# Mutating a minibinder against an archaeal adenylate cyclase

The target was an archaeal class IV adenylate cyclase. Its binding site combined helices, strands and loops, with hydrophobic side chains lying among charged ones.

Target sequence: MMKEIELKVLEVNAETVKGKLEKLGFKKVFEGMIHSCYFDMNGKLRETGRVLRLRRRGDTTLLTYKEVTYERFKKALEIELEVSSFDEMKAILERLGFKVYLRVTKHRISYKGKDGNVVLDTIIEPIKIPTYAEIESSSSRKVDKIIRKLGLSDMKIVNWNEETVINYYMNTLRKAD

The binder was a 63-residue protein of three helices.

Starting sequence: MTEEDKELKKMYLKDFAEIMGFTEKEFEEQAKIFEKMELEDLQKIMKSFLLMERLYKEFKKKQ

All structures and outcomes came from computational prediction, and real binding may differ. In each round, a script mutated the best binder so far, the incumbent, and the variant was compared with it. Mutated positions always belong to the binder.

## Round 1: p.Glu26Gln

Glu26, in helix 2, formed a salt bridge with target Lys44. Versus the incumbent, the p.Glu26Gln variant was predicted to be a far weaker binder. It could not be placed reliably on the target. Glutamine keeps the shape of glutamate without its charge, so the ion pair probably mattered.

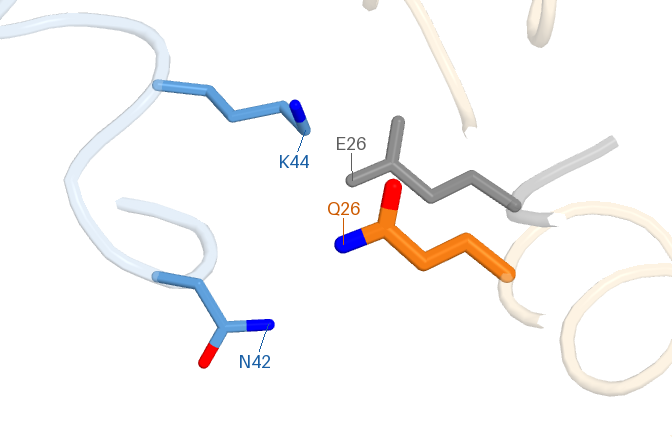
The p.Glu26Gln mutation near target Asn42 and Lys44, with the old side chain gray, the new one orange and target residues blue. Dashes in these pictures mark polar contacts in a single prediction; the text goes by what most predictions agree on, which may be fewer bonds.

## Round 2: p.Met37Trp

Met37, in the loop before helix 3, lay against target Arg95 and Leu96. On this prediction, p.Met37Trp would make binding weaker. The binder's position became uncertain, perhaps because a large, rigid indole could not fit where flexible methionine had.

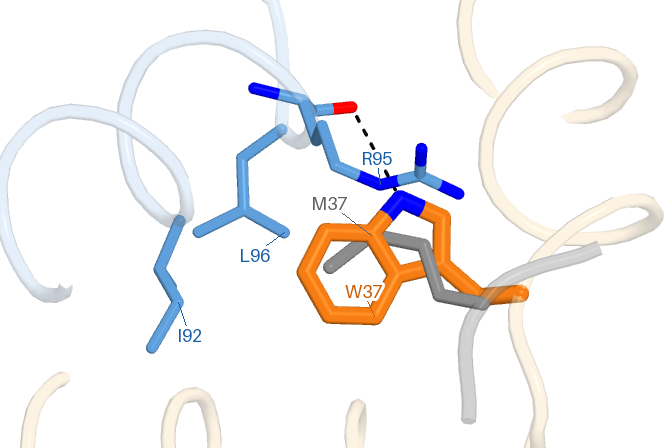
The p.Met37Trp mutation with target Ile92, Arg95 and Leu96.

## Round 3: p.Phe16Tyr

Phe16, in helix 1, rested on target Met41 and Phe98. For the p.Phe16Tyr variant, predicted affinity fell sharply. No dependable complex emerged. The added hydroxyl may have been costly to bury among nonpolar side chains.

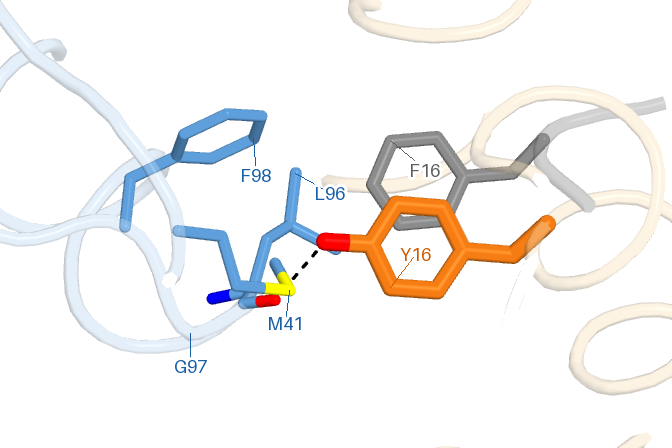
The p.Phe16Tyr mutation with target Met41, Leu96, Gly97 and Phe98.

## Round 4: p.Ile19Val

Ile19, in helix 1, made a backbone hydrogen bond to target Arg50. Under p.Ile19Val, modelled affinity moved downward, and the binding orientation was left unresolved. Valine offers the same backbone groups, so that contact did not explain the loss.

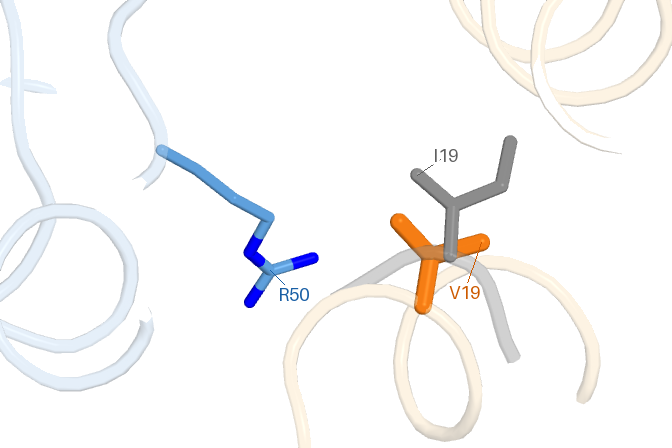
The p.Ile19Val mutation with target Arg50.

## Round 5: p.Glu26Met and p.Phe59Tyr

Glu26 paired with target Lys44, while Phe59, late in helix 3, touched target Leu77. Introducing p.Glu26Met with p.Phe59Tyr gave much looser predicted binding and no trustworthy arrangement of the chains. Losing the salt bridge could have sufficed, as in round 1, but the two effects were not separable.

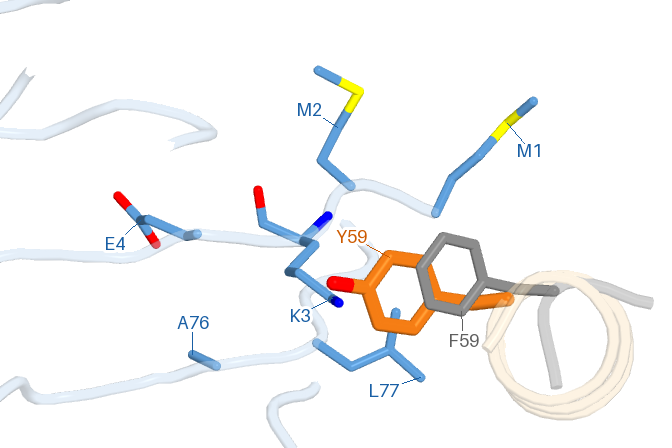
The p.Phe59Tyr mutation, overlaid on the incumbent's pose, with target residues including Met1, Lys3 and Leu77.

## Round 6: p.Phe22Tyr and p.Met37Lys

Phe22, in the loop after helix 1, contacted target Met41 and Lys44, and Met37 contacted target Arg95 and Leu96. Binding with p.Phe22Tyr and p.Met37Lys was predicted to be far looser than the incumbent's. Placement was again unreliable. Both mutations added polarity at hydrophobic contacts, and lysine may have repelled target Arg95, but neither could be blamed individually.

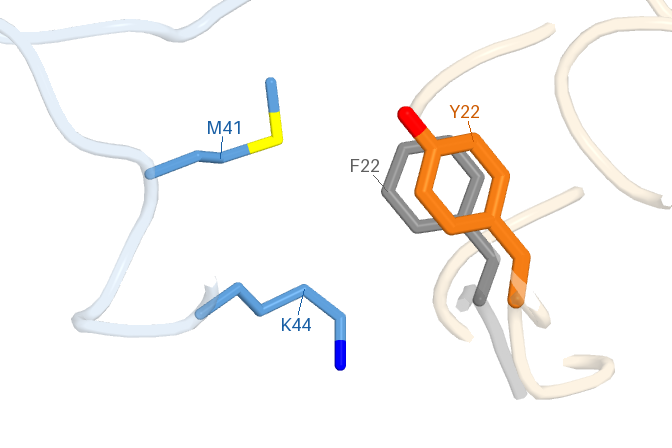
The p.Phe22Tyr mutation, overlaid on the incumbent's pose, with target Met41 and Lys44.

## Round 7: p.Phe22Met

Here p.Phe22Met alone replaced the ring that lay against target Met41 and Lys44. The variant was expected to be a weaker binder than the incumbent, and its docking was uncertain. Methionine is also hydrophobic, which suggested that the flat, rigid shape of phenylalanine was useful.

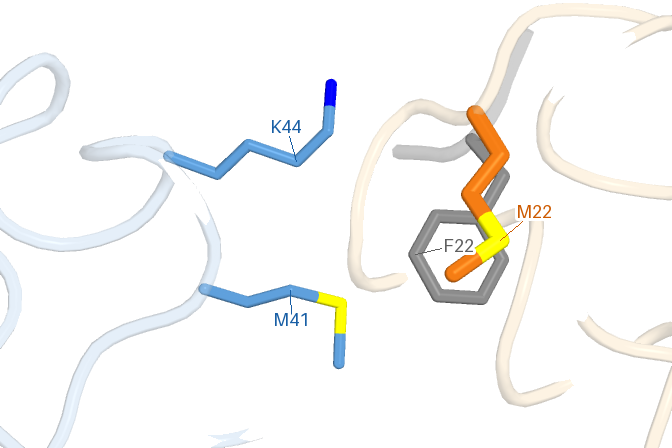
The p.Phe22Met mutation with target Met41 and Lys44.

## Round 8: p.Glu26Ile

With p.Glu26Ile, a branched hydrocarbon replaced the salt-bridge partner of target Lys44. On this prediction, binding would become much weaker. No credible complex was obtained. Glutamine, methionine and isoleucine variants had fared alike, pointing to the missing negative charge as the likely common cause.

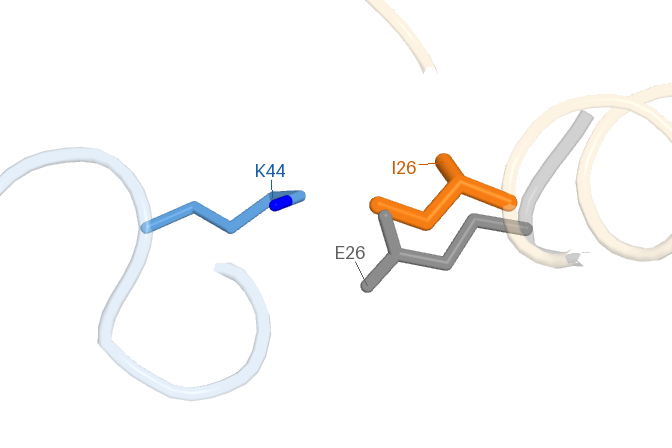
The p.Glu26Ile mutation, overlaid on the incumbent's pose, with target Lys44.

## Round 9: p.Gln30Asn

Gln30, in helix 2, hydrogen-bonded to the backbone of target Leu96. For the p.Gln30Asn variant, computed affinity fell, and the binder found no well-defined position. Asparagine retains the amide but is one methylene shorter, so it may not have reached the target surface.

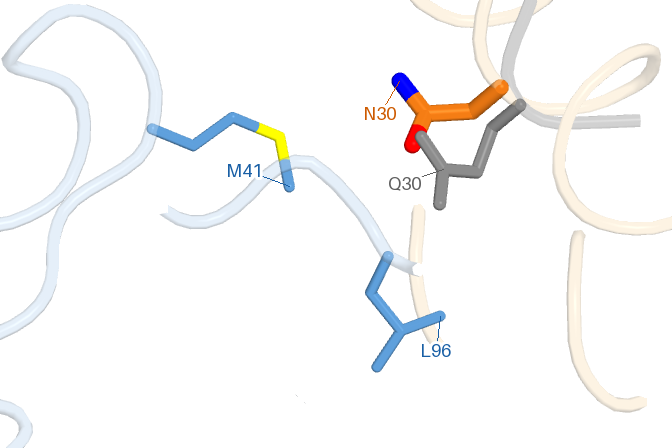
The p.Gln30Asn mutation with target Met41 and Leu96.

## Round 10: p.Leu55Val

Leu55, in helix 3, leaned on Ile79 in a target strand. Under p.Leu55Val, predicted affinity moved upward, and the variant became the incumbent. Valine touched the same residue, so the contacts offered no clear explanation. A shorter side chain may simply have fitted more comfortably against the strand.

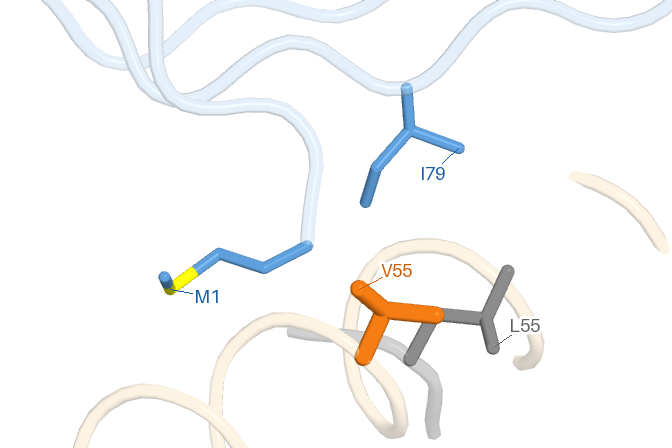
The p.Leu55Val mutation with target Met1 and Ile79.

## Round 11: p.Tyr56Arg

In the new incumbent, Tyr56 of helix 3 lay against target Glu67. Introducing p.Tyr56Arg gave much tighter predicted binding, and the mutation was carried forward.

Arginine formed a salt bridge with target Glu67 and also packed against target Tyr65 and Leu77. It probably suited this spot because its long stem could meet nonpolar surfaces while its tip paired with the acid. Elsewhere, binder Met52 gained contacts with target Leu63 and Leu81, and binder Lys44 packed against target Glu88. Binder Met20 lost touch with target Met41, as did binder Phe22 with target Lys44.

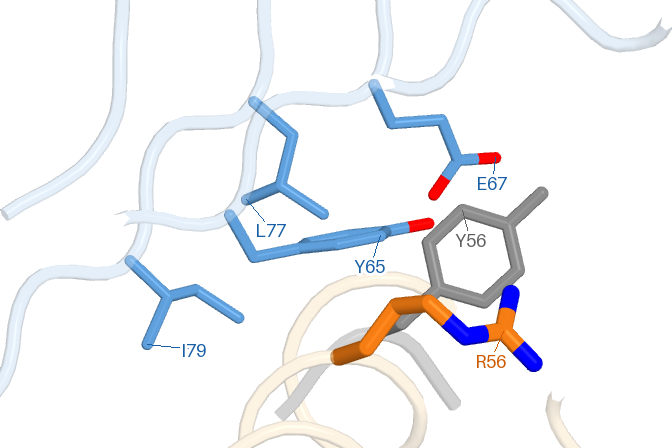
The p.Tyr56Arg mutation with target Tyr65, Glu67, Leu77 and Ile79.

## Round 12: p.Leu51Glu and p.Arg54Lys

In helix 3, Leu51 touched target Leu81, whereas Arg54 had no consistent partner on the target. With p.Leu51Glu and p.Arg54Lys, binding was predicted to be tighter than the incumbent's, and both were retained. Glu51 still touched target Leu81, Lys54 remained unengaged, and binder Phe59 gained contact with target Met1. These small shifts did not clearly explain the gain, and neither mutation could be credited alone.

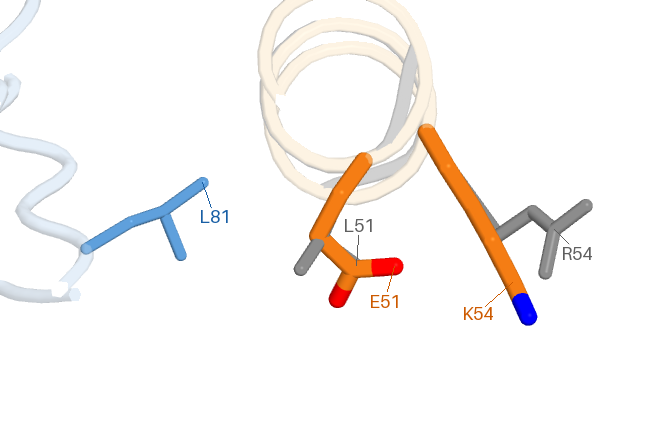
The p.Leu51Glu and p.Arg54Lys mutations with target Leu81.

## Round 13: p.Met37Val and p.Glu38Pro

Met37 rested on target Arg95 and Leu96, while its loop neighbour Glu38 made no lasting target contact. The variant with p.Met37Val and p.Glu38Pro was predicted to be about as good a binder as the incumbent, which stayed. Valine kept target Arg95 but lost Leu96, and proline engaged nothing. A smaller nonpolar residue thus seemed tolerable at position 37, at least beside proline.

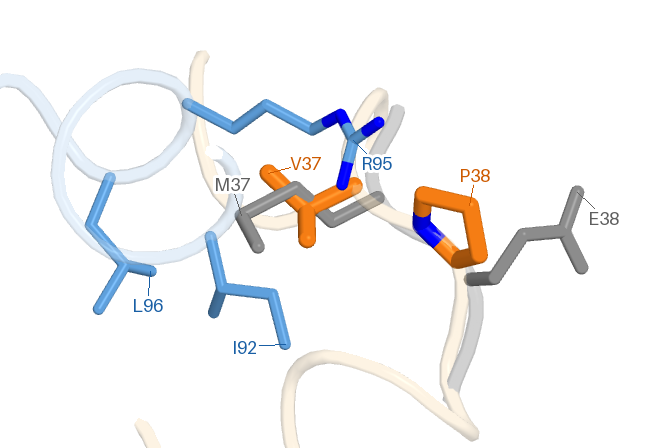
The p.Met37Val and p.Glu38Pro mutations with target Ile92, Arg95 and Leu96.

## Round 14: p.Met11Lys

Met11, in helix 1, had no persistent contact with the target. On this prediction, p.Met11Lys would make binding essentially no different, and it was not adopted. Lysine also stayed clear of the target, which probably explained why the new charge mattered little.

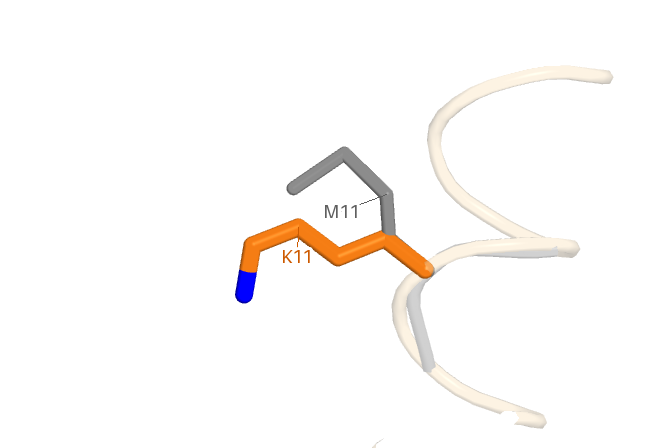
The p.Met11Lys mutation, with no target residue near enough to draw.

## Round 15: p.Ile45Leu and p.Phe59Gln

Ile45, in helix 3, nestled among target Met89, Ile92, Leu93 and Leu96, and Phe59 touched target Met1 and Leu77. For the variant with p.Ile45Leu and p.Phe59Gln, predicted affinity fell. Leu45 kept the same partners, Gln59 exchanged target Met1 for Met2, and binder Val55 lost its contact with target Met1. Either altered branching at position 45 or loss of the ring at 59 might have been responsible.

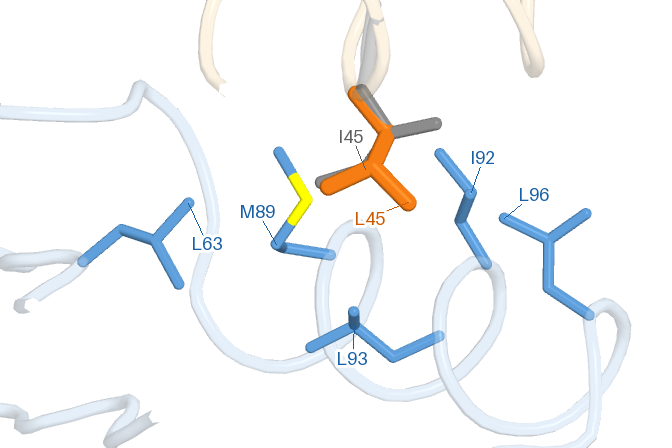
The p.Ile45Leu mutation with target Leu63, Met89, Ile92, Leu93 and Leu96.

## Round 16: p.Ile33Tyr and p.Met37Asn

Ile33, in helix 2, and Met37 both touched target Leu96, and Met37 also reached target Arg95. Under p.Ile33Tyr and p.Met37Asn, modelled affinity moved steeply downward, leaving no reliable binding geometry. A bulky phenol and a short amide may together have spoiled the nonpolar cover over target Leu96, although their shares were unknown.

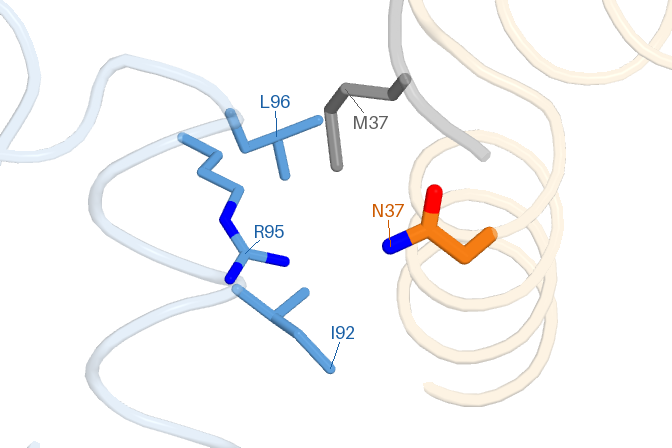
The p.Met37Asn mutation, overlaid on the incumbent's pose, with target Ile92, Arg95 and Leu96.

## Round 17: p.Gln30Met

Gln30 still donated its hydrogen bond to the backbone of target Leu96. Introducing p.Gln30Met left predicted binding roughly steady, and the incumbent stood. Methionine lay against target Met41 and Leu96, apparently trading the hydrogen bond for hydrophobic contact. Together with round 9, this suggested that reach mattered more than the amide.

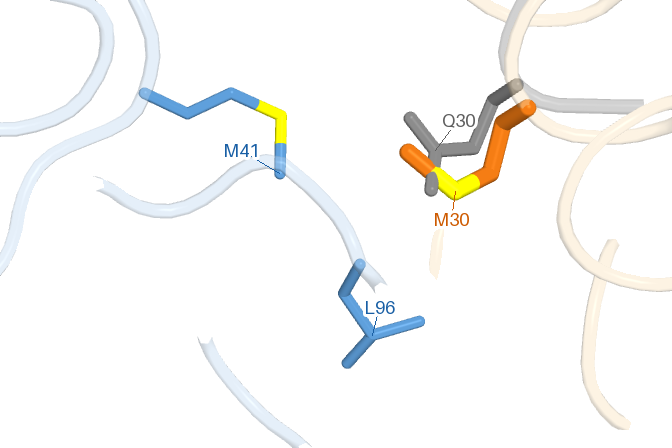
The p.Gln30Met mutation with target Met41 and Leu96.

## Round 18: p.Phe59Gln

This time p.Phe59Gln alone replaced the ring touching target Met1 and Leu77. Predicted binding was practically indistinguishable from the incumbent's, so phenylalanine remained. Glutamine kept only the contact with target Leu77. The ring therefore seemed dispensable, and the loss in round 15 probably arose from p.Ile45Leu, alone or in combination.

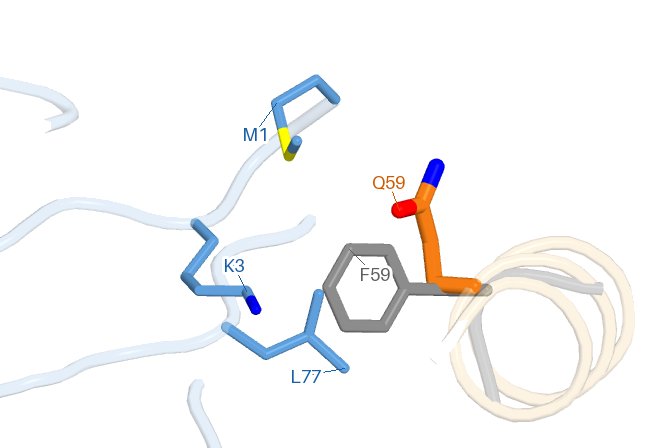
The p.Phe59Gln mutation with target Met1, Lys3 and Leu77.

## What the predictions favored

The best design came from round 12 and carried p.Leu51Glu, p.Arg54Lys, p.Leu55Val and p.Tyr56Arg. It was predicted to bind far better than the starting design, with a confidently modelled interface.

Final sequence: MTEEDKELKKMYLKDFAEIMGFTEKEFEEQAKIFEKMELEDLQKIMKSFLEMEKVRKEFKKKQ

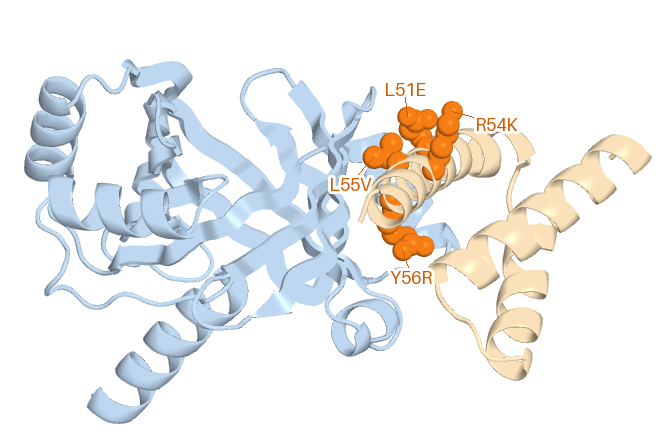
The final complex, with the target pale blue, the binder pale orange and side chains that differ from the start shown as orange spheres.

The predictions favored charged partners around a hydrophobic centre: glutamate at binder position 26 for target Lys44, and arginine at 56 for target Glu67. Binder Asp41, Lys44 and Lys60 also formed salt bridges, with target Arg95, Glu88 and Glu67 respectively, but were never varied.

In the centre, the predictions favored phenylalanine at binder positions 16 and 22 against target Met41, and probably isoleucine at 45 against the target helix bearing Ile92 and Leu96. Isoleucine was preferred to valine at 19, and valine to leucine at 55. Position 30 accepted a long side chain, polar or not, while 37 seemed to suit a nonpolar one of modest size. Positions 11 and 59 tolerated the polar replacements tested singly.

The changes to avoid, on these predictions, were neutralizing Glu26, adding a hydroxyl to Phe16, removing the ring of Phe22, shortening Gln30, and placing bulky or short polar side chains against target Leu96.